User: The target is a DUF982 domain-containing protein from Mesorhizobium, possibly just one domain of it.

Target sequence: MRDEQFDVPVTIESERTGRRLSVTRTVQAASLLVDKWPNEKRGPKYRAALKAMMDAMEQRRAVGTARRAFTAAAKEAHVFVREGRR

Starting nanobody (VHH), numbered sequentially along the chain: EVQLVESGGGLVQPGGSLRLSCAASGRTSSVFVAGWYRQAPGKGRELVAGIFVRAGFTGYADSVKGRFTISRDNAKNTLYLQMNSLRPEDTAVYYCAFLTLNEDGGDLEPYRYWGQGTLVTVSS

Co-folded model of the target and the binder:
């Protein structure tokens, strides 16, 4: 499995701390999903995002498609801020 | 600092089953993702099954989905691959691999470890 860079950054915000984080890499996104994602917010988009990260890290899915899956998980969890810099 | 030893390979007839084991030792608490890969003659190494260890989330290659099951025994630090309904195209050397992740200092430092492989032959 290789770490891959997203086509654009995805900005998320923790509801617990209010801190924003720019997510730019597949391993980074997977780490957040595995270790930092609240259990109560792990719905269908969360599971799809984990699958997409695994596939992208094995070059079996385009990185842009994986990034969009991560964005959908962030929206499901109500932590999404934006895609891109502005 | 992680050592991986595969076992359970062998010769089996089409439609048969095998269970592969991957015994892990060393600093296994930092394992982030584990997986089974295979390499058929004349082909590249491909992931057949993976698990995000702390989330318990499993993923499969389309060619093995519904036939193969990845699982982990936390008490024994052992990764398994249950292979059912085996086909001749499943013939390959099977490798387990672990990816560890260091989160110290805010930088992610992935490290990958491989076993030495176990041969699976599916033939009449």
């Amino acid at each position: 499995m290789r770490d891959e860079q997203f086509d654009v950054p995805v900005t998320i915000e923790s509801e617990r701390t209010g801190r924003r984080l720019s997510v730019t890499r597949t391993v980074q996104a997977a780490s957040l999903l595995v270790d930092k994602w609240p259990n109560e917010k792990r719905g269908p988009k969360y599971r799809a995002a984990l699958k997409a990260m695994m596939d992208a890290m094995e070059q079996r899915r385009a990185v842009g498609t994986a990034r969009r899956a991560f964005t959908a998980a962030a929206k499901e969890a109500h932590v999404f801020v934006r895609e891109g810099r502005r | 600092e992680v050592q991986l030893v595969e076992s359970g390979g062998g010769l089996v007839q089409p439609g048969g089953s095998l269970r592969l084991s991957c015994a892990a030792s060393g600093r296994t608490s930092s394992v982030f993702v584990a997986g089974w890969y295979r390499q058929a003659p004349g082909k590249g190494r491909e992931l057949v099954a993976g698990i995000f260890v702390r989330a318990g989330f499993t993923g499969y290659a389309d060619s093995v989905k519904g036939r193969f099951t990845i699982s982990r025994d936390n008490a024994k630090n052992t990764l398994y691959l249950q292979m059912n309904s085996l086909r001749p195209e499943d013939t390959a050397v099977y490798y387990c691999a672990f990816l560890t992740l260091n989160e110290d200092g805010g930088d992610l430092e992935p490290y990958r470890y491989w076993g030495q492989g176990t041969l699976v032959t599916v033939s009449s």

Model: All structures and binding effects here are computed, and only experiments could confirm them.

User: What does L99P do in the nanobody's CDR3?

Model: It is predicted to be severely damaging. Leu99 only grazes the target's Met1 and Met57, yet with proline no reliable binding pose emerges. Proline restricts the backbone and lacks an amide hydrogen, so it may distort the base of CDR3.

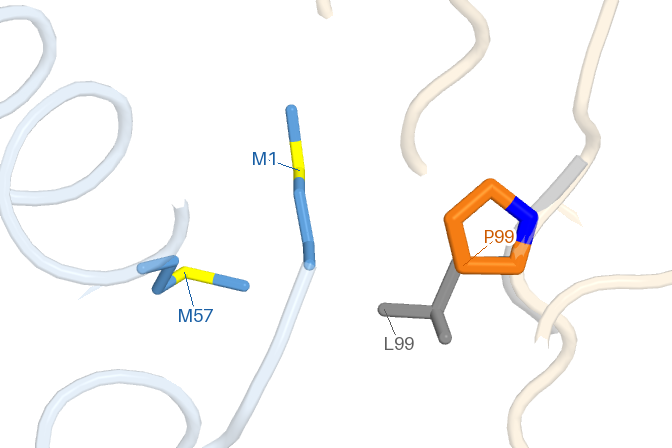
L99P is overlaid on the earlier pose near Met1 and Met57, with the old side chain gray, the new one orange and target residues blue. The close-ups each come from a single predicted structure, whose polar contacts are dashed; the text counts only contacts that most of the models share.

User: And R54Y, in CDR2?

Model: This variant is far inferior by the score. Arg54 forms a salt bridge with the target's Asp35, whereas the tyrosine version cannot be placed with confidence. Removing the positive partner of that aspartate is a plausible cause.

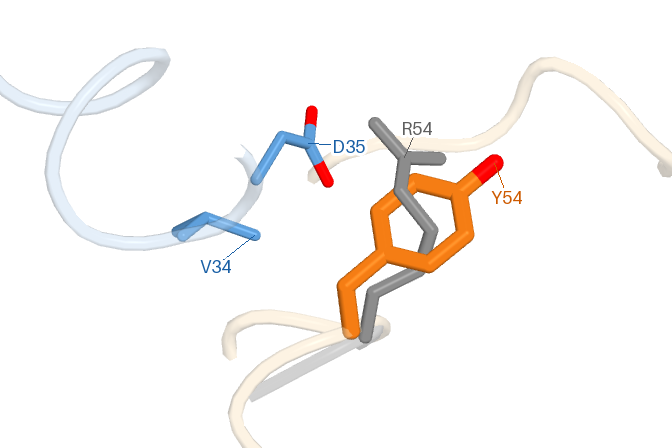
R54Y is superimposed on the earlier pose beside the target's Val34 and Asp35.

User: How does F32I fare in CDR1?

Model: It underperforms badly in silico. Phe32 lies against Ala30, Ser31 and Val34 on a target helix, and isoleucine leaves the binding arrangement uncertain. Although still hydrophobic, a branched side chain probably cannot cover this patch as a flat ring does.

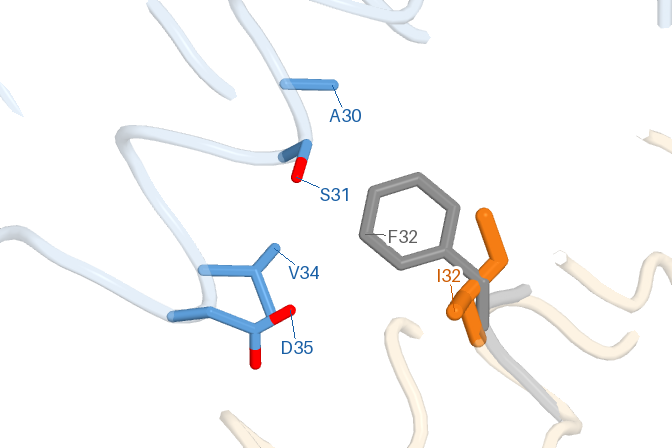
F32I is shown on the earlier pose with the target's Ala30, Ser31, Val34 and Asp35.

User: What about F57W, in CDR2?

Model: The mutation is predicted to be highly damaging. Phe57 rests against the target's Arg47, Leu50 and Lys51, where leucine and the long carbon stems of the basic residues can support a ring. Tryptophan yields no dependable pose, perhaps because its larger ring system does not fit.

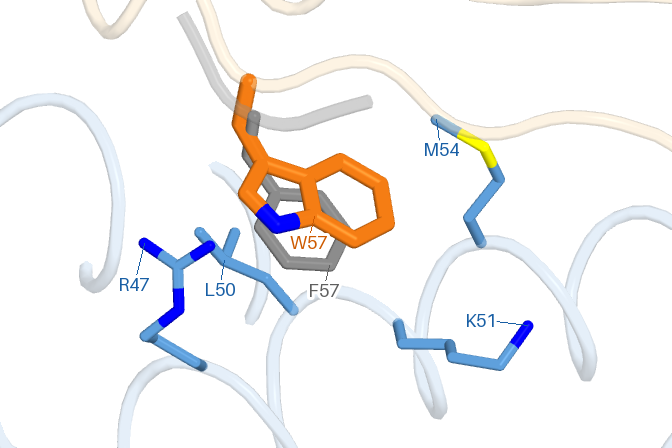
F57W appears with the target's Arg47, Leu50, Lys51 and Met54.

User: What happens with R54K?

Model: It is much inferior by the score. Lysine keeps the salt bridge to the target's Asp35 and adds contact with Val34, so the contacts do not explain the drop. Together with the tyrosine result, this suggests that arginine's reach or broad guanidinium group matters as well as its charge.

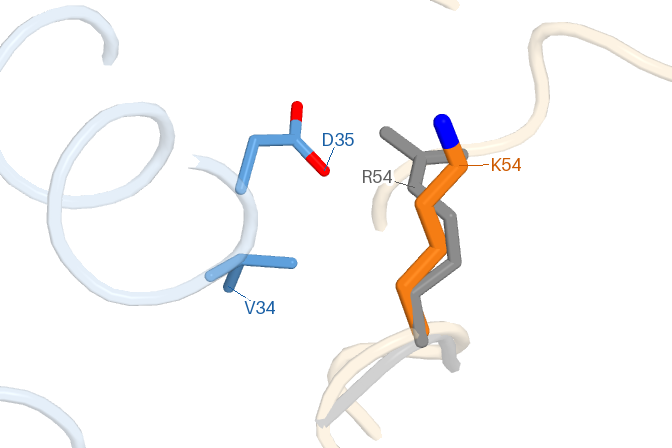
R54K is drawn next to the target's Val34 and Asp35.

User: How does I51F compare, also in CDR2?

Model: It underperforms by a wide margin in silico. Either side chain only brushes the target's Met54, while the nanobody's Leu47 loses contact with the target's Met1. The bulky ring may disturb the nanobody's own packing, though the interface offers little evidence.

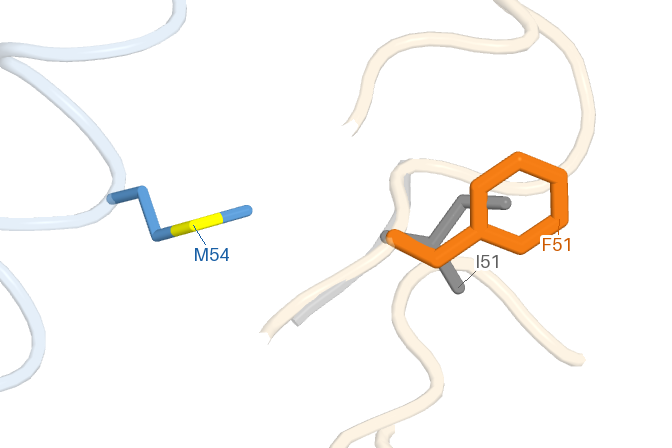
I51F is shown near the target's Met54.

User: What is the outcome of V33L, in CDR1?

Model: It is predicted to be advantageous, and this variant becomes the reference. Val33 touches the target's Met1, while leucine also reaches Met57. The nanobody's Tyr37 and Leu99 now pack against that Met1 too, although its Leu47 no longer does. The longer hydrophobic side chain seems to fill the space between the methionines better.

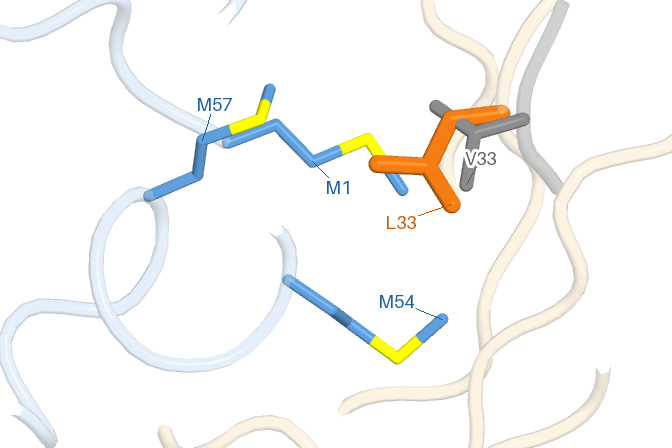
V33L is pictured with the target's Met1, Met54 and Met57.

User: With Leu33 in place, what does F57M do?

Model: The variant is far inferior to the reference by the score. Methionine still meets the target's Arg47, Leu50 and Lys51. Elsewhere, the nanobody's Glu46 loses its salt bridge to the target's Arg60, and its Leu108 leaves the target's Val27 and Gln28. A flexible chain may steady the complex less well than phenylalanine's rigid ring.

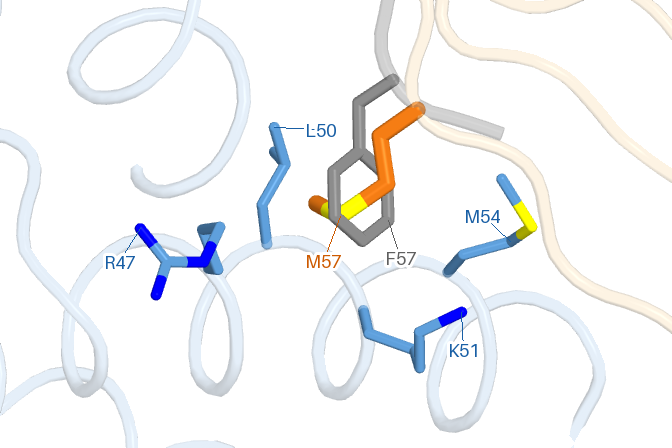
F57M is displayed against the target's Arg47, Leu50, Lys51 and Met54.

User: And F32Y?

Model: It is predicted to be very damaging. The phenylalanine's fit against the target's Ala30, Ser31 and Val34 gives way to an unresolved pose. Tyrosine adds only a hydroxyl, which suggests that the patch has little room for extra length or polarity.

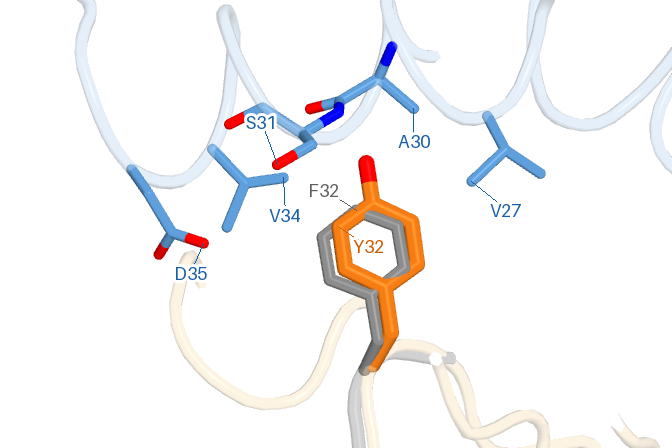
F32Y is laid over the earlier pose among the target's Val27, Ala30, Ser31, Val34 and Asp35.

User: What about I51T?

Model: It is predicted to be tolerated, scoring about the same, so the reference stays. Threonine, like isoleucine, scarcely reaches the target's Met54. The nanobody gains contacts from Phe52 and Phe57 to the target's Met57 and Met54 respectively, and a salt bridge from Arg112 to the target's Glu58. However, Leu33 loses its methionine contacts and Tyr37 its hydrogen bond to the target's Met1 backbone. Position 51 seems to accept a small branched residue more readily than a ring.

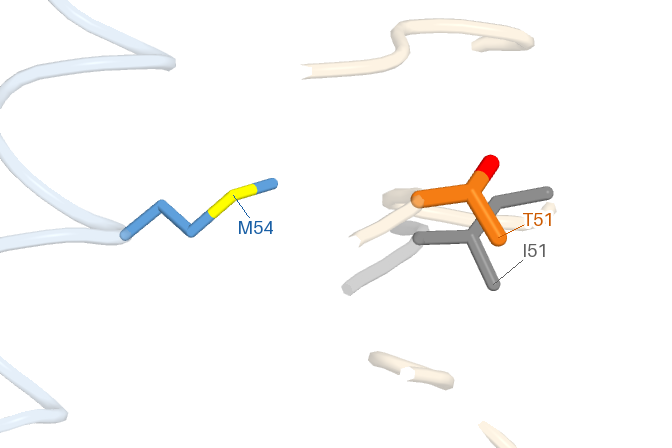
I51T is drawn beside the target's Met54.

User: How does R112N fare in CDR3?

Model: It outperforms the reference in silico and is carried forward alongside Leu33. Like arginine, asparagine packs against the target's Met1 and hydrogen bonds to its backbone, and the nanobody's Pro110 gains contact with the target's Val27. A compact, neutral side chain may sit more comfortably near the target's positively charged amino terminus and Arg2.

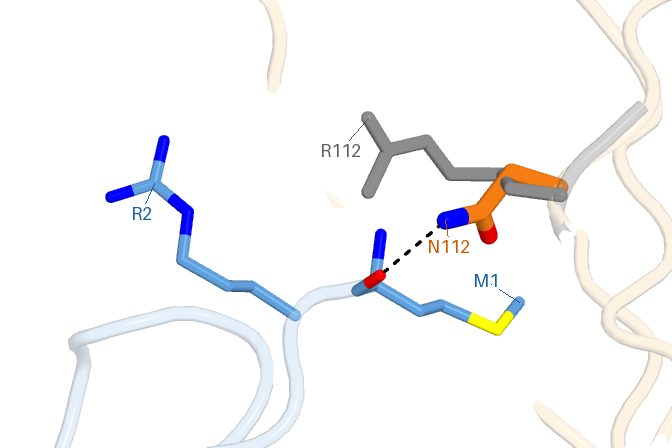
R112N is shown with the target's Met1 and Arg2.

User: What does G50T do in CDR2?

Model: It is about level with the reference by the score and is not kept. Threonine packs against the target's Met54, which glycine hardly reaches. The nanobody's Leu47, Phe57 and Leu108 gain contacts with the target's Arg60, Met54 and Arg25 respectively. Meanwhile its Tyr37 lets go of the target's Met1 and its Glu46 salt bridge disappears, so gains and losses appear to cancel.

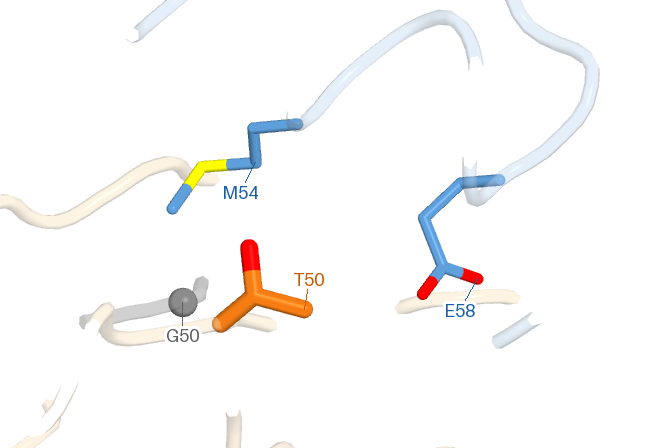
G50T appears near the target's Met54 and Glu58.

User: And P110G, in CDR3?

Model: The mutation is predicted to be neutral, leaving the reference unchanged. Glycine gives up proline's contact with the target's Val27, and the nanobody's Leu108 loses that contact too. This packing therefore seems dispensable, and is unlikely to explain the benefit of R112N.

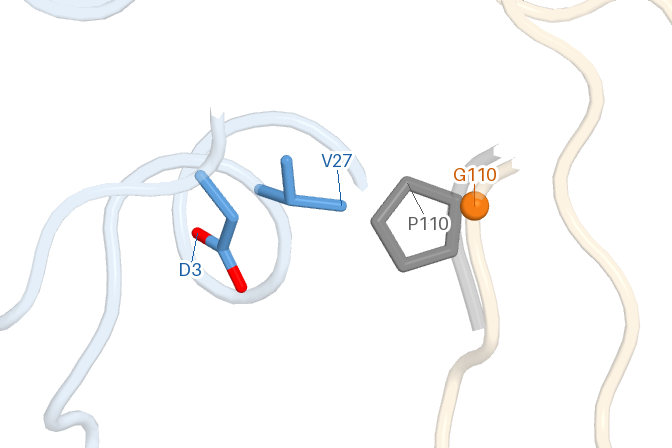
P110G is pictured with the target's Asp3 and Val27.

User: What is predicted for F57K?

Model: It underperforms heavily in silico, and no trustworthy pose is found. Lysine removes the ring that lies against the target's Leu50 and brings a positive charge toward Arg47 and Lys51. Repulsion may add to the loss of fit seen with the uncharged replacements.

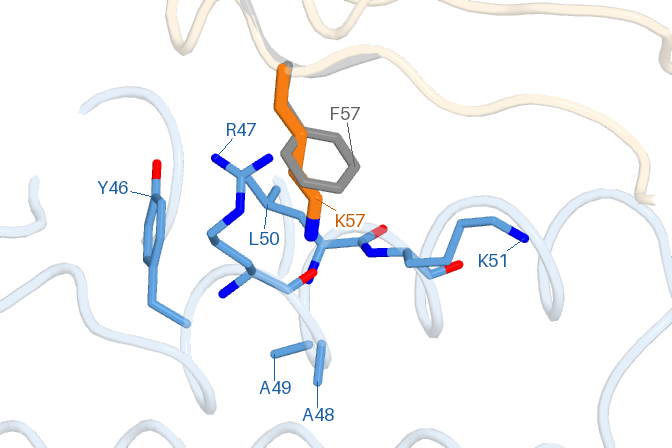
F57K is overlaid on the earlier pose beside the target's Tyr46, Arg47, Leu50 and Lys51.

User: How does L33Y compare?

Model: It is predicted to be tolerated, with no clear gain, so Leu33 stays. Tyrosine keeps the contacts with the target's Met1 and Met57, adds Met54 and hydrogen bonds to Glu58. The nanobody's Phe52 and Phe57 also gain methionine contacts. Against that, its Tyr37 loses the hydrogen bond to the target's Met1, and its Glu46 and Leu47 lose their polar links to the target's Arg60. The ring apparently fits at the expense of the framework's grip.

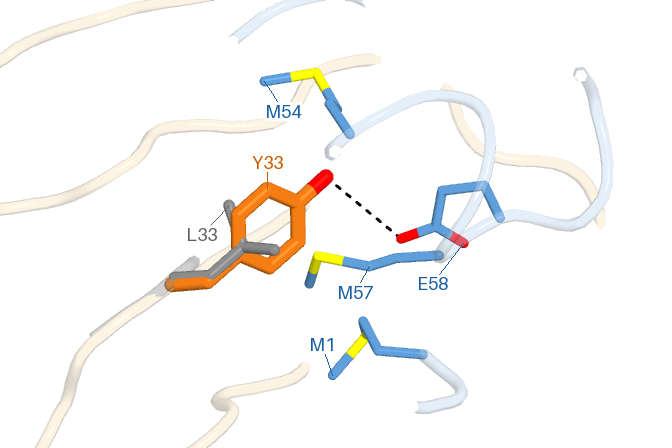
L33Y is displayed among the target's Met1, Met54, Met57 and Glu58.

User: What happens with F52S, in CDR2?

Model: This variant is greatly inferior by the score. Phe52 spans two target helices, touching Ala30 and Val34 on one and Leu50 and Met54 on the other. With serine, the pose cannot be determined reliably, probably because a small polar residue leaves this hydrophobic surface unfilled.

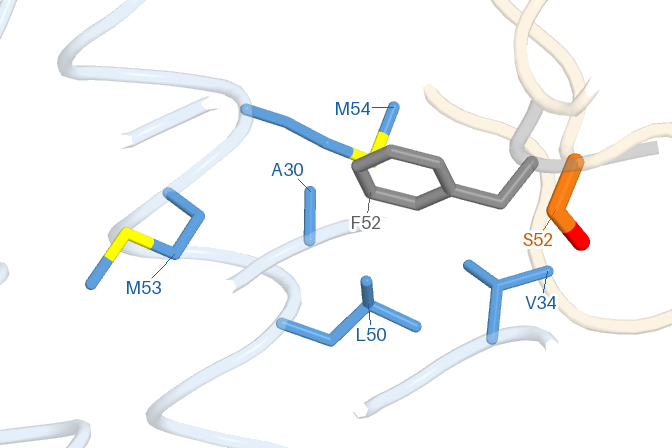
F52S is shown with the target's Ala30, Val34, Leu50, Met53 and Met54.

User: And F57R?

Model: It is predicted to be strongly damaging. The packing against the target's Arg47, Leu50 and Lys51 is replaced by no convincing arrangement. Arginine has a flat end group, but its charge probably suits these basic neighbors poorly. Since tryptophan, methionine and lysine also fare badly, the site appears to need phenylalanine's particular size and shape.

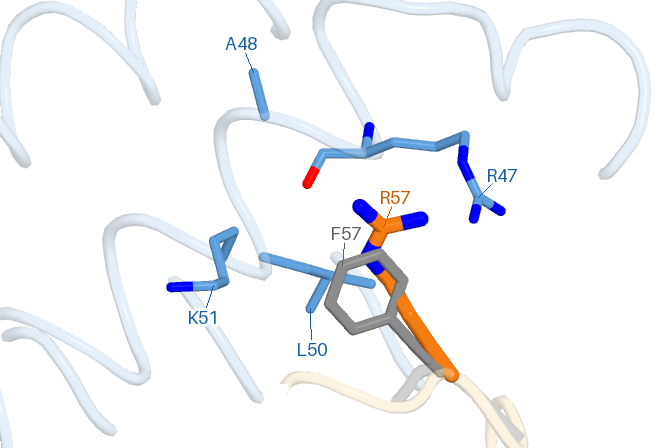
F57R is superimposed on the earlier pose near the target's Arg47, Leu50 and Lys51.

User: What about F32V?

Model: It underperforms the reference in silico, though the drop is less severe than for isoleucine or tyrosine against their earlier references. Valine loses the target's Ala30 and Ser31 and only skims Val34. The nanobody's Leu33 also loses the target's Met57, while its Leu108 gains a backbone hydrogen bond to the target's Arg25. Valine seems too small to cover the patch, but the contacts do not explain why it keeps a pose when isoleucine does not.

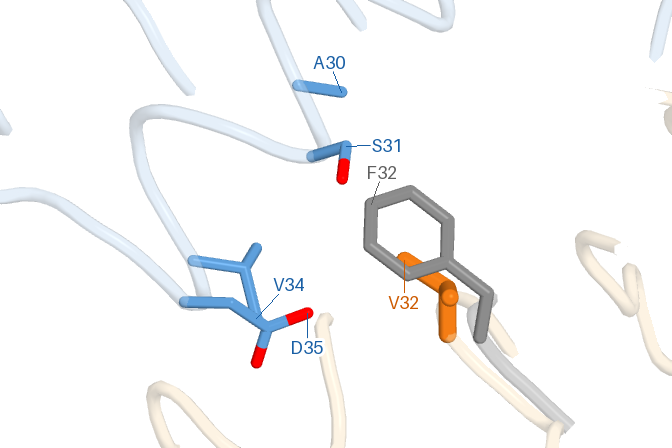
F32V is drawn with the target's Ala30, Ser31, Val34 and Asp35.

User: Which design comes out best overall?

Model: The V33L+R112N design is far superior to the start by the score, and its interface is predicted with confidence.

Its sequence is: EVQLVESGGGLVQPGGSLRLSCAASGRTSSVFLAGWYRQAPGKGRELVAGIFVRAGFTGYADSVKGRFTISRDNAKNTLYLQMNSLRPEDTAVYYCAFLTLNEDGGDLEPYNYWGQGTLVTVSS

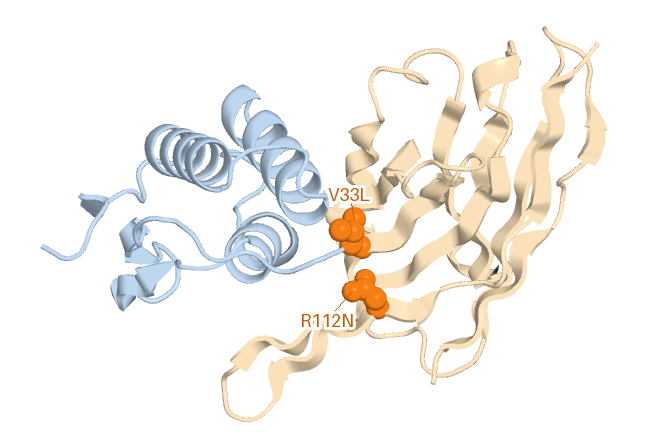
The whole final complex shows the target in pale blue, the nanobody in pale orange and the mutated side chains as orange spheres.

User: What does this target want from a binder?

Model: The predictions favor phenylalanine at nanobody positions 32, 52 and 57, covering the target's helical surface from Ala30 and Val34 across to Leu50 and Met54. They also favor arginine at 54, paired with the target's Asp35.

Around the target's Met1, they prefer leucine to valine at 33, with tyrosine doing about as well, and neutral asparagine to arginine at 112. The framework contributes through Tyr37, which hydrogen bonds to the target's Met1 and Glu58, and through Glu46 and Leu47, which engage the target's Arg60, although these positions are not tested by mutation. Threonine at 50 or 51 and glycine at 110 make little difference.

The predictions argue against proline at 99, a bulky ring at 51, a small polar residue at 52 and positive charge at 57. They also caution against seemingly conservative swaps at 32, 54 and 57, where keeping the same chemical class is not enough to preserve predicted binding.